A leucine on one of the target's helices lies in the middle of this site, where both helices of a 65-residue minibinder meet it. The target is a glycine-rich domain-containing protein-like sequence from Actinomycetes, possibly a single domain of the protein.

Target: MTVVQERPATDARTLIDPELRATLAANMRAKFEDMTEEQAHRGIGQMLAFLAAGAHSPTPLSPSPLVDDFWHAFLLHTKAYQDFCEQTLGKFVHHQPGFLDKEEHGGGKALRARTVDAIASAGFVVDMDFWPELDIADCSQCHANCHNSPKHNAARLV

Starting binder: NSESLPLPIQVAPFLANALPATKKKYKEGKKSGKASEERLQEIEEEIKFLAKQLKEDLEYIKSQQ

This is the structural model for those sequences.
């Protein structure tokens, strides 16, 4: 079903230049063998949307495990990450390991729903393959897990 | 409350772990014979990227001492 919108959502992958985006995609595909080129670009877009929405959100937002993998990859590009935060977001977005106590924020499901809502409210495309619910039943239904199985990857240690 | 630590200091441990893990992936893929030449090239380019970023971050950290 085609949804009629007054203002079409922006794909946040366009917030960085194509050369940086291509390099990030290569970084992700080197780490995750089953990730396709388009899946990498889709995930970069969701990670950038998360950062942009989070930069101006009055409440803390939380990445999905898969989006967090993309965020870690971007952080390793230290100069580009700093430039993106300063020039595009207007503030530095800190990655905080040992993130918020999910129980104090209504649980992981509620925190992800708030994050998805914030991304949409900021005018960005939401790609739900990158925002699965985190219980076992929800994960088994996630098409992103069928494509690249991101939850088994060592990058989650960071 | 924003964190004041420079990004190279924050990410250097990640690079220090990722570089040997990626080198191991390359060696295992080459020994098994199952990884295509294109796949081995992808991993090799990642090794170069990780090594370059680690070097830059360590040089920054050293310059701040």
């Amino acid at each position: 079903m085609t949804v009629v919108q007054e203002r079409p959502a922006t794909d946040a992958r366009t917030l960085i230049d194509p050369e940086l985006r291509a390099t990030l995609a290569a970084n992700m595909r080197a780490k995750f063998e089953d990730m396709t080129e388009e899946q990498a670009h889709r995930g970069i877009g969701q990670m950038l949307a998360f950062l942009a929405a989070g930069a101006h959100s009055p409440t803390p937002l939380s990445p999905s495990p898969l989006v967090d993998d993309f965020w870690h990859a971007f952080l390793l590009h230290t100069k580009a990450y700093q430039d993106f935060c300063e020039q595009t977001l207007g503030k530095f977005v800190h990655h905080q390991p040992g993130f918020l106590d999910k129980e104090e924020h209504g649980g992981g499901k509620a925190l992800r729903a708030r994050t998805v809502d914030a991304i949409a409210s900021a005018g960005f495309v939401v790609d739900m393959d990158f925002w699965p619910e985190l219980d076992i039943a929800d994960c088994s239904q996630c098409h992103a897990n069928c494509h690249n199985s991101p939850k088994h990857n060592a990058a989650r240690l960071v | 409350n924003s964190e004041s630590l420079p990004l190279p200091i924050q990410v250097a441990p990640f690079l220090a772990n990722a570089l040997p893990a990626t080198k191991k992936k390359y060696k295992e893929g080459k020994k098994s014979g199952k990884a295509s030449e294109e796949r081995l090239q992808e991993i090799e380019e990642e090794i170069k990227f990780l090594a370059k970023q680690l070097k830059e971050d360590l040089e920054y950290i050293k310059s701040q001492q």

That leucine is target L76. To one side, target L75, T78 and Y81 face the beginning of binder helix 1. To the other, target N27, R29, A30 and E33 face helix 2. All structures and binding changes here come from computation, and none was measured in a lab. Each step alters the best binder so far, called the reference.

Q: In helix 1, Q10 grazes target H95, and F14 rests against target L76 and V158. What do Q10→G and F14→M do together?

A: The modelled interaction gets much weaker, with no reliable placement of the binder. Glycine may loosen the helix, and methionine lacks the ring's broad face, but their effects cannot be separated.

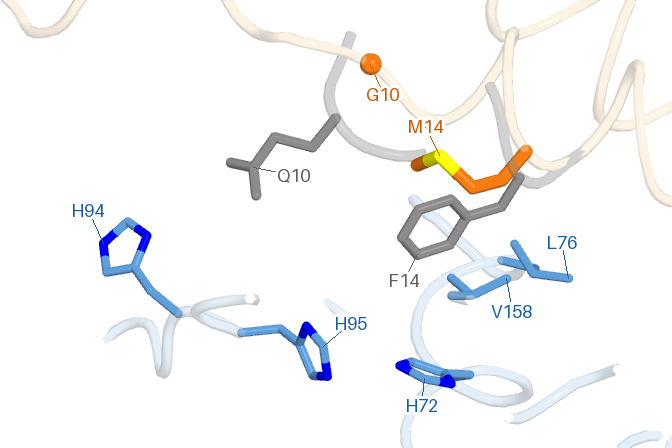
Q10→G and F14→M overlaid on the reference pose near target L76, H95 and V158, with old side chains gray, new ones orange and target residues blue. Throughout, dashed lines are the polar contacts of just the one model drawn; some don't hold up in repeat predictions, and the text doesn't count them.

Q: L15 in helix 1 touches target L76, while E42 in helix 2 brushes target R29 and A30. How about L15→V with E42→M?

A: This is a far poorer predicted binder, and its position is uncertain. The shorter valine may fall short of target L76, though either substitution could be responsible.

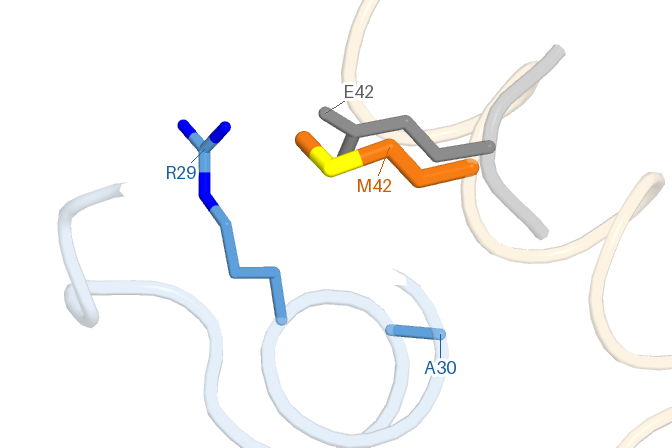
E42→M beside target R29 and A30.

Q: In helix 2, R39 hydrogen-bonds to the backbone of target R29 and A30 and lies against A30 and E33. Binder F49 contacts target N27, L76 and H77. What follows from R39→K with F49→I?

A: The pair is predicted to be strongly deleterious, and no dependable complex emerges. Charge and hydrophobicity are conserved, which suggests that shape matters at one or both positions.

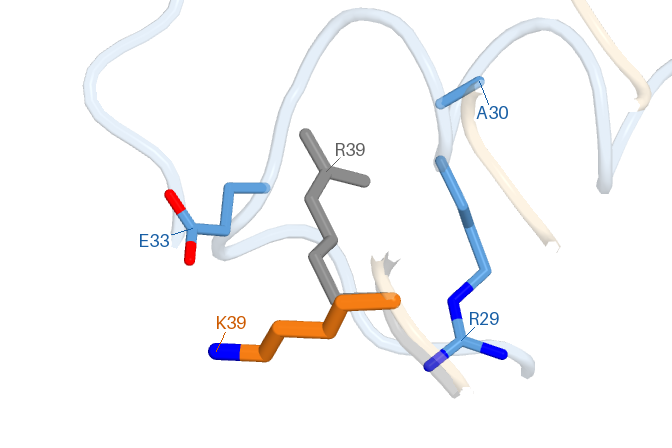
R39→K overlaid on the reference pose near target R29, A30 and E33.

Q: And R39→K alone, changing only the residue that holds that stretch of target backbone?

A: It too is expected to be a much weaker binder, again without a settled placement. Lysine's single amino group probably cannot reproduce the spread of hydrogen bonds from arginine's flat guanidinium.

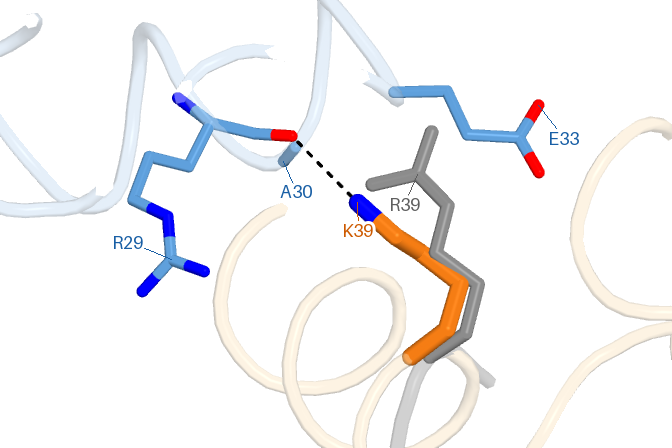
R39→K beside target R29, A30 and E33.

Q: Q10 makes only glancing contact with target H95. What does Q10→K do?

A: The modelled interaction weakens sharply, and no trustworthy arrangement is found. So light a contact does not explain this, although the added positive charge may be unwelcome.

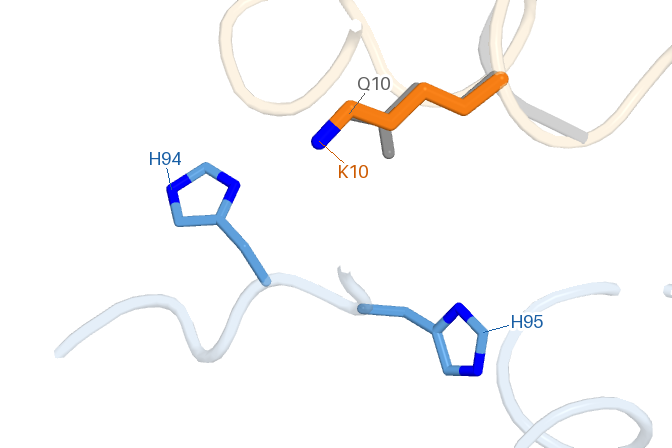
Q10→K overlaid on the reference pose near target H94 and H95.

Q: G29 in helix 1 has no lasting target contact. E46 in helix 2 hydrogen-bonds to target N27 and touches target A30. What about G29→K with E46→Y?

A: The result is a far better predicted binder and becomes the reference. Binder K29 forms a salt bridge with target E33, while Y46 gives up the hydrogen bond and lies across target N27, A30 and K31. The charge pair and the broad ring may both help, but neither is tested alone.

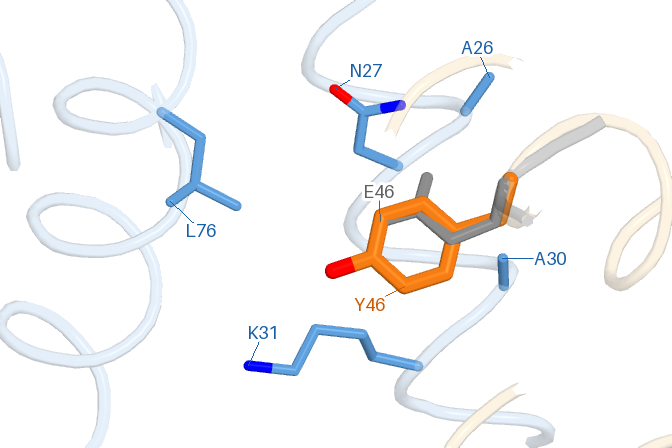
E46→Y beside target N27, A30 and K31.

Q: L7 in helix 1 nestles among target L75, T78, Y81, Q82 and F92, and binder F14 touches target L76. What happens with L7→H and F14→H?

A: Predicted binding falls steeply, leaving no credible pose. Polar imidazole rings probably suit these largely nonpolar surfaces poorly, though each one's share is unknown.

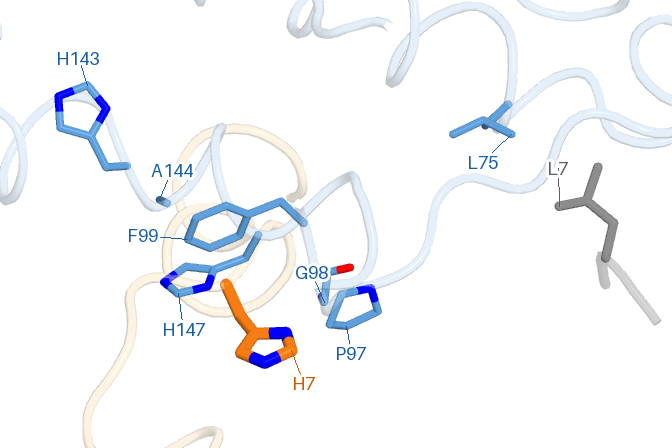
L7→H overlaid on the reference pose, with target L75, P97, F99 and H143.

Q: R39 still holds the backbone of target R29 and A30, and F49 still covers target N27, L76 and H77. How do R39→N and F49→L fare?

A: Together they are predicted to be highly deleterious, and the binder cannot be placed with confidence. Both side chains are smaller, so lost reach is a plausible cause.

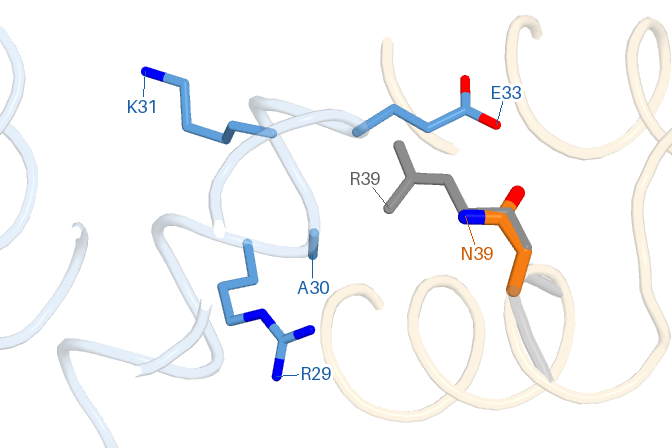
R39→N overlaid on the reference pose near target R29, A30 and E33.

Q: F49→Y adds a hydroxyl to the ring lying against target N27, L76 and H77. What is its effect?

A: The variant is expected to be a far weaker binder, with no well-defined complex. The hydroxyl may lack room, or may be buried without a hydrogen-bond partner.

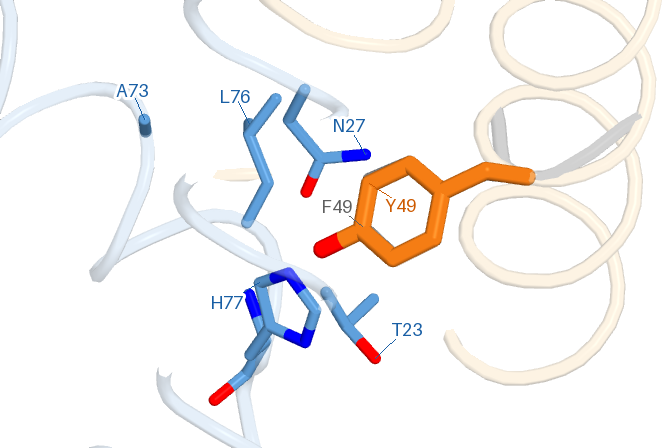
F49→Y overlaid on the reference pose near target N27, L76 and H77.

Q: What does L7→F do in the hollow formed by target L75, T78, Y81, Q82 and F92?

A: It is predicted to be roughly neutral, so the reference keeps leucine. The ring touches the same residues, suggesting room for a larger hydrophobe. Elsewhere, binder K25 gains a hydrogen bond to the backbone of target K31, and binder D57 meets target T78, without evident benefit.

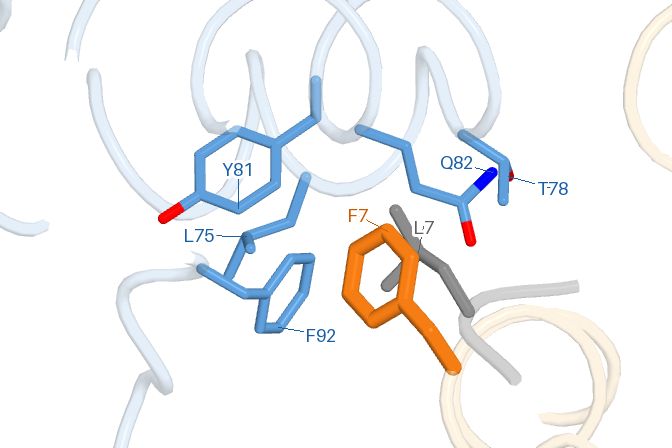
L7→F among target L75, T78, Y81, Q82 and F92.

Q: E42 only skims target R29 and A30. How does E42→I compare?

A: The modelled interaction gets stronger, and this step supplies the new reference. I42 settles against both residues, probably because a nonpolar side chain suits the alanine's methyl group and the arginine's hydrocarbon stem.

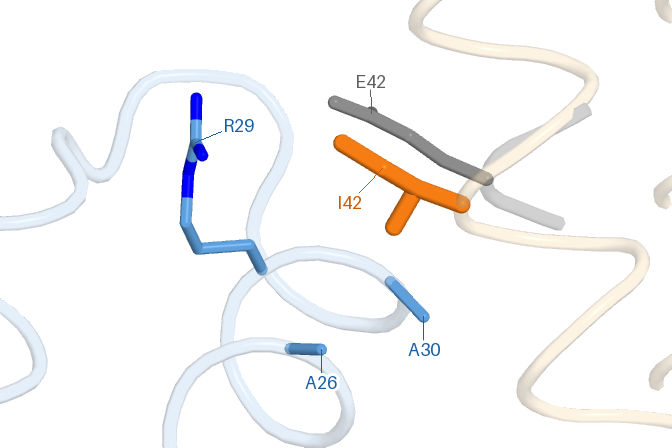
E42→I beside target A26, R29 and A30.

Q: L7 now contacts target L75, T78, Y81 and F92, while I43 in helix 2 brushes target A30. What comes of L7→M with I43→T?

A: This is a much poorer predicted binder. M7 keeps leucine's neighbours, but T43 has no lasting contact and the binder shifts, pulling its K25 hydrogen bond and R39 packing away from target A30. I43 may help hold the helices in place, though methionine could also contribute to the loss.

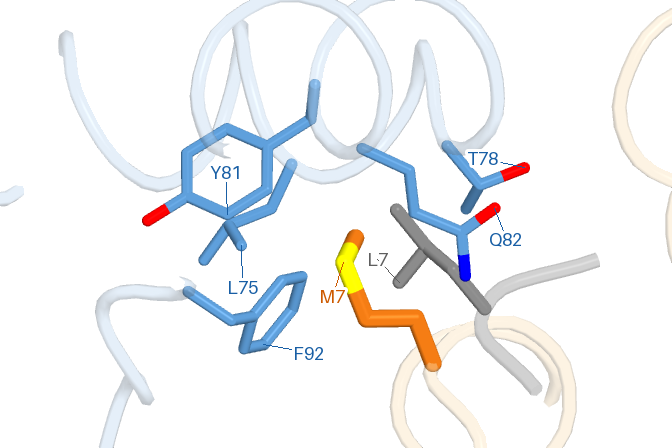
L7→M among target L75, T78, Y81 and F92.

Q: L15 leans on target L76. What does L15→H bring?

A: The substitution is predicted to be severely deleterious, and the bound arrangement becomes uncertain. A flat, polar ring is probably a poor replacement in a contact between two leucines.

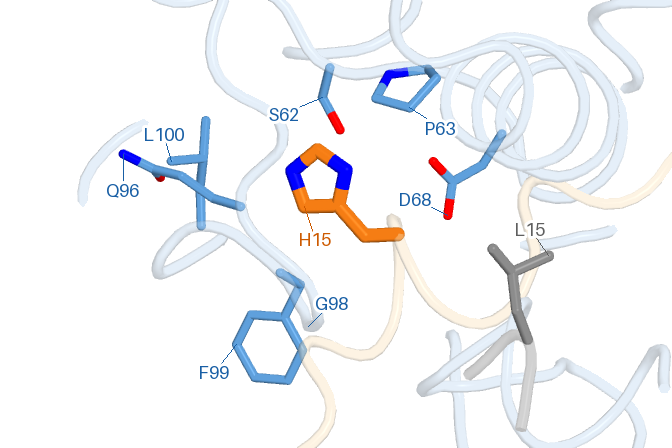
L15→H overlaid on the reference pose, with target D68, Q96, F99 and L100.

Q: V11 in helix 1 touches target L75 and L76, and I42 rests on target R29 and A30. What about V11→T with I42→P?

A: The modelled interaction gets far weaker, with no reliable pose. Proline may disrupt helix 2, and threonine brings a hydroxyl to a nonpolar contact. Either might be enough.

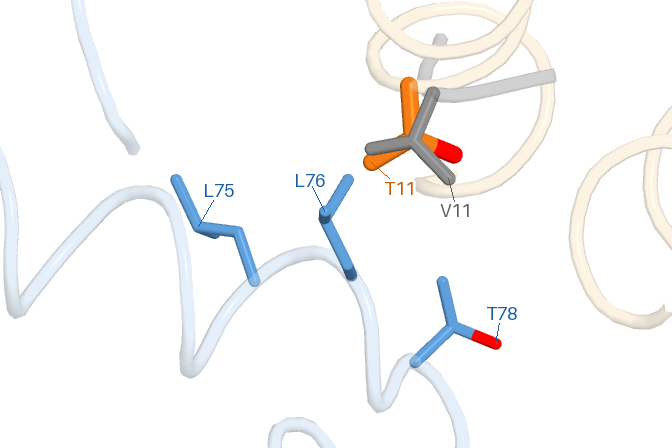
V11→T beside target L75, L76 and T78.

Q: With L15 against target L76 and R39 bonded to the backbone of target R29 and A30, what do L15→N and R39→Q do?

A: The variant is expected to be a weaker binder, though the drop is smaller than in earlier steps at these positions. N15 only grazes target L76, and Q39 keeps just the bond to target R29. Binder I42 and I43 gain contact with target A26 and A30 respectively, while F49 loses target N27. Glutamine may partly stand in for arginine, but the contacts do not explain why this pair fares better than L15→H alone.

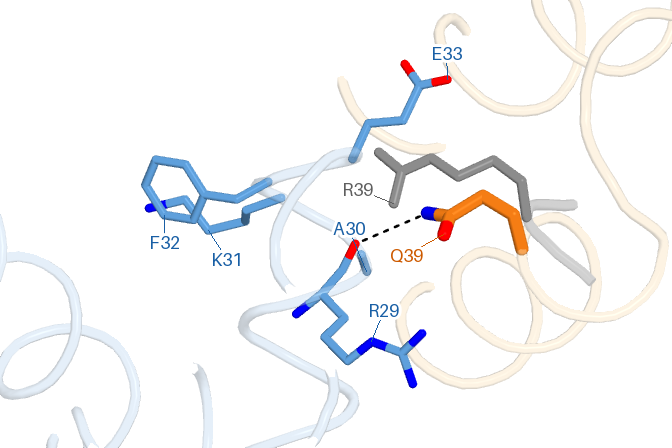
R39→Q beside target R29, A30 and E33.

Q: How does L7→E fare where leucine sits among target L75, T78, Y81 and F92?

A: It gives a far poorer predicted binder. E7 makes no lasting contact with the target, probably because burying a carboxylate in this oily hollow costs too much.

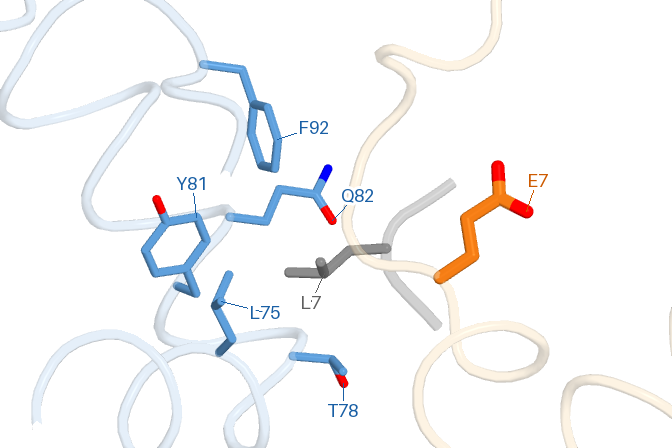
L7→E near target L75, T78, Y81 and F92.

Q: P8, early in helix 1, lightly touches target T78 and Q82. What does P8→Y do?

A: It is predicted to be beneficial and joins the reference. Y8 lies against target T78 and hydrogen-bonds to target Q82 and the backbone of target K79. Nearby, binder E3 reaches target F92, and binder S4 touches and hydrogen-bonds to target Q82. A ring with a polar tip seems to suit this partly polar rim.

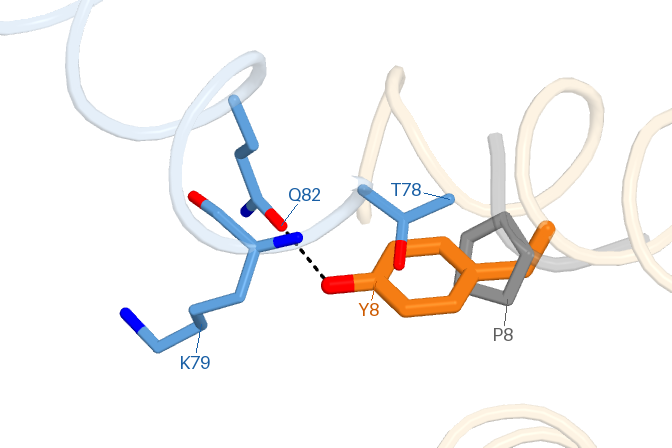
P8→Y beside target T78, K79 and Q82.

Q: I42 sits against target R29 and A30. What happens with I42→W?

A: The modelled interaction gets weaker, so isoleucine stays. W42 touches the same residues, but binder R39 loses its packing against target A30, F49 loses target N27, and binder Q53 loses its hydrogen bond to the backbone of target L76. The bulky indole may nudge helix 2 out of place.

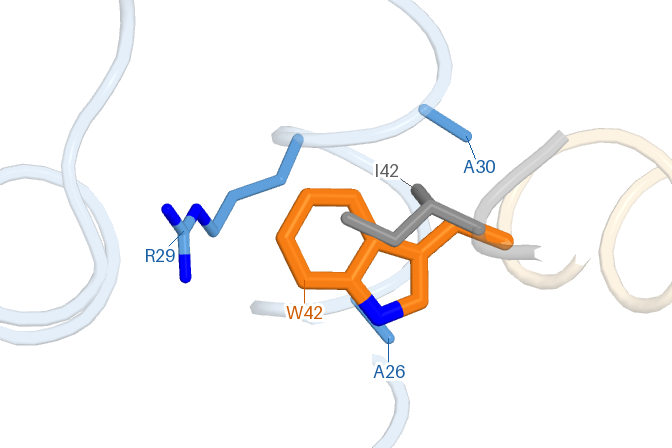
I42→W beside target A26, R29 and A30.

The best design in the series carries P8→Y, G29→K, E42→I and E46→Y. It is a far better predicted binder than the start, and its interface is modelled with confidence.

Final binder: NSESLPLYIQVAPFLANALPATKKKYKEKKKSGKASEERLQIIEEYIKFLAKQLKEDLEYIKSQQ

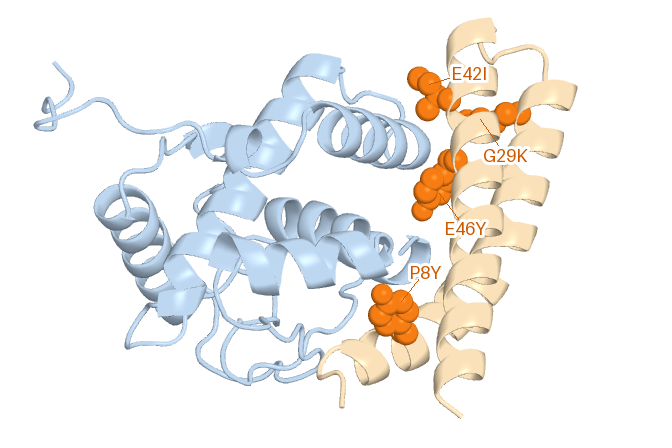
The whole final complex, with the target pale blue, the binder pale orange and the side chains that differ from the start as orange spheres.

The predictions favor a nonpolar centre, with binder V11, F14, L15 and F49 around target L76, and leucine or phenylalanine at position 7 in the hollow by target Y81. Around target A30, they favor arginine at binder position 39 to hold the backbone and isoleucine at 42 for compact packing. Tyrosine at 46 and lysine at 29, the latter facing target E33, are supported as a pair. At the rim by target Q82, tyrosine at position 8 offers both packing and hydrogen bonds.

The predictions disfavor charged or polar groups at binder positions 7, 15 and 49, lysine at 10 and tryptophan's bulk at 42. They also argue against assuming that a conservative substitution is safe, since R39→K and F49→Y each bring a large loss of predicted binding.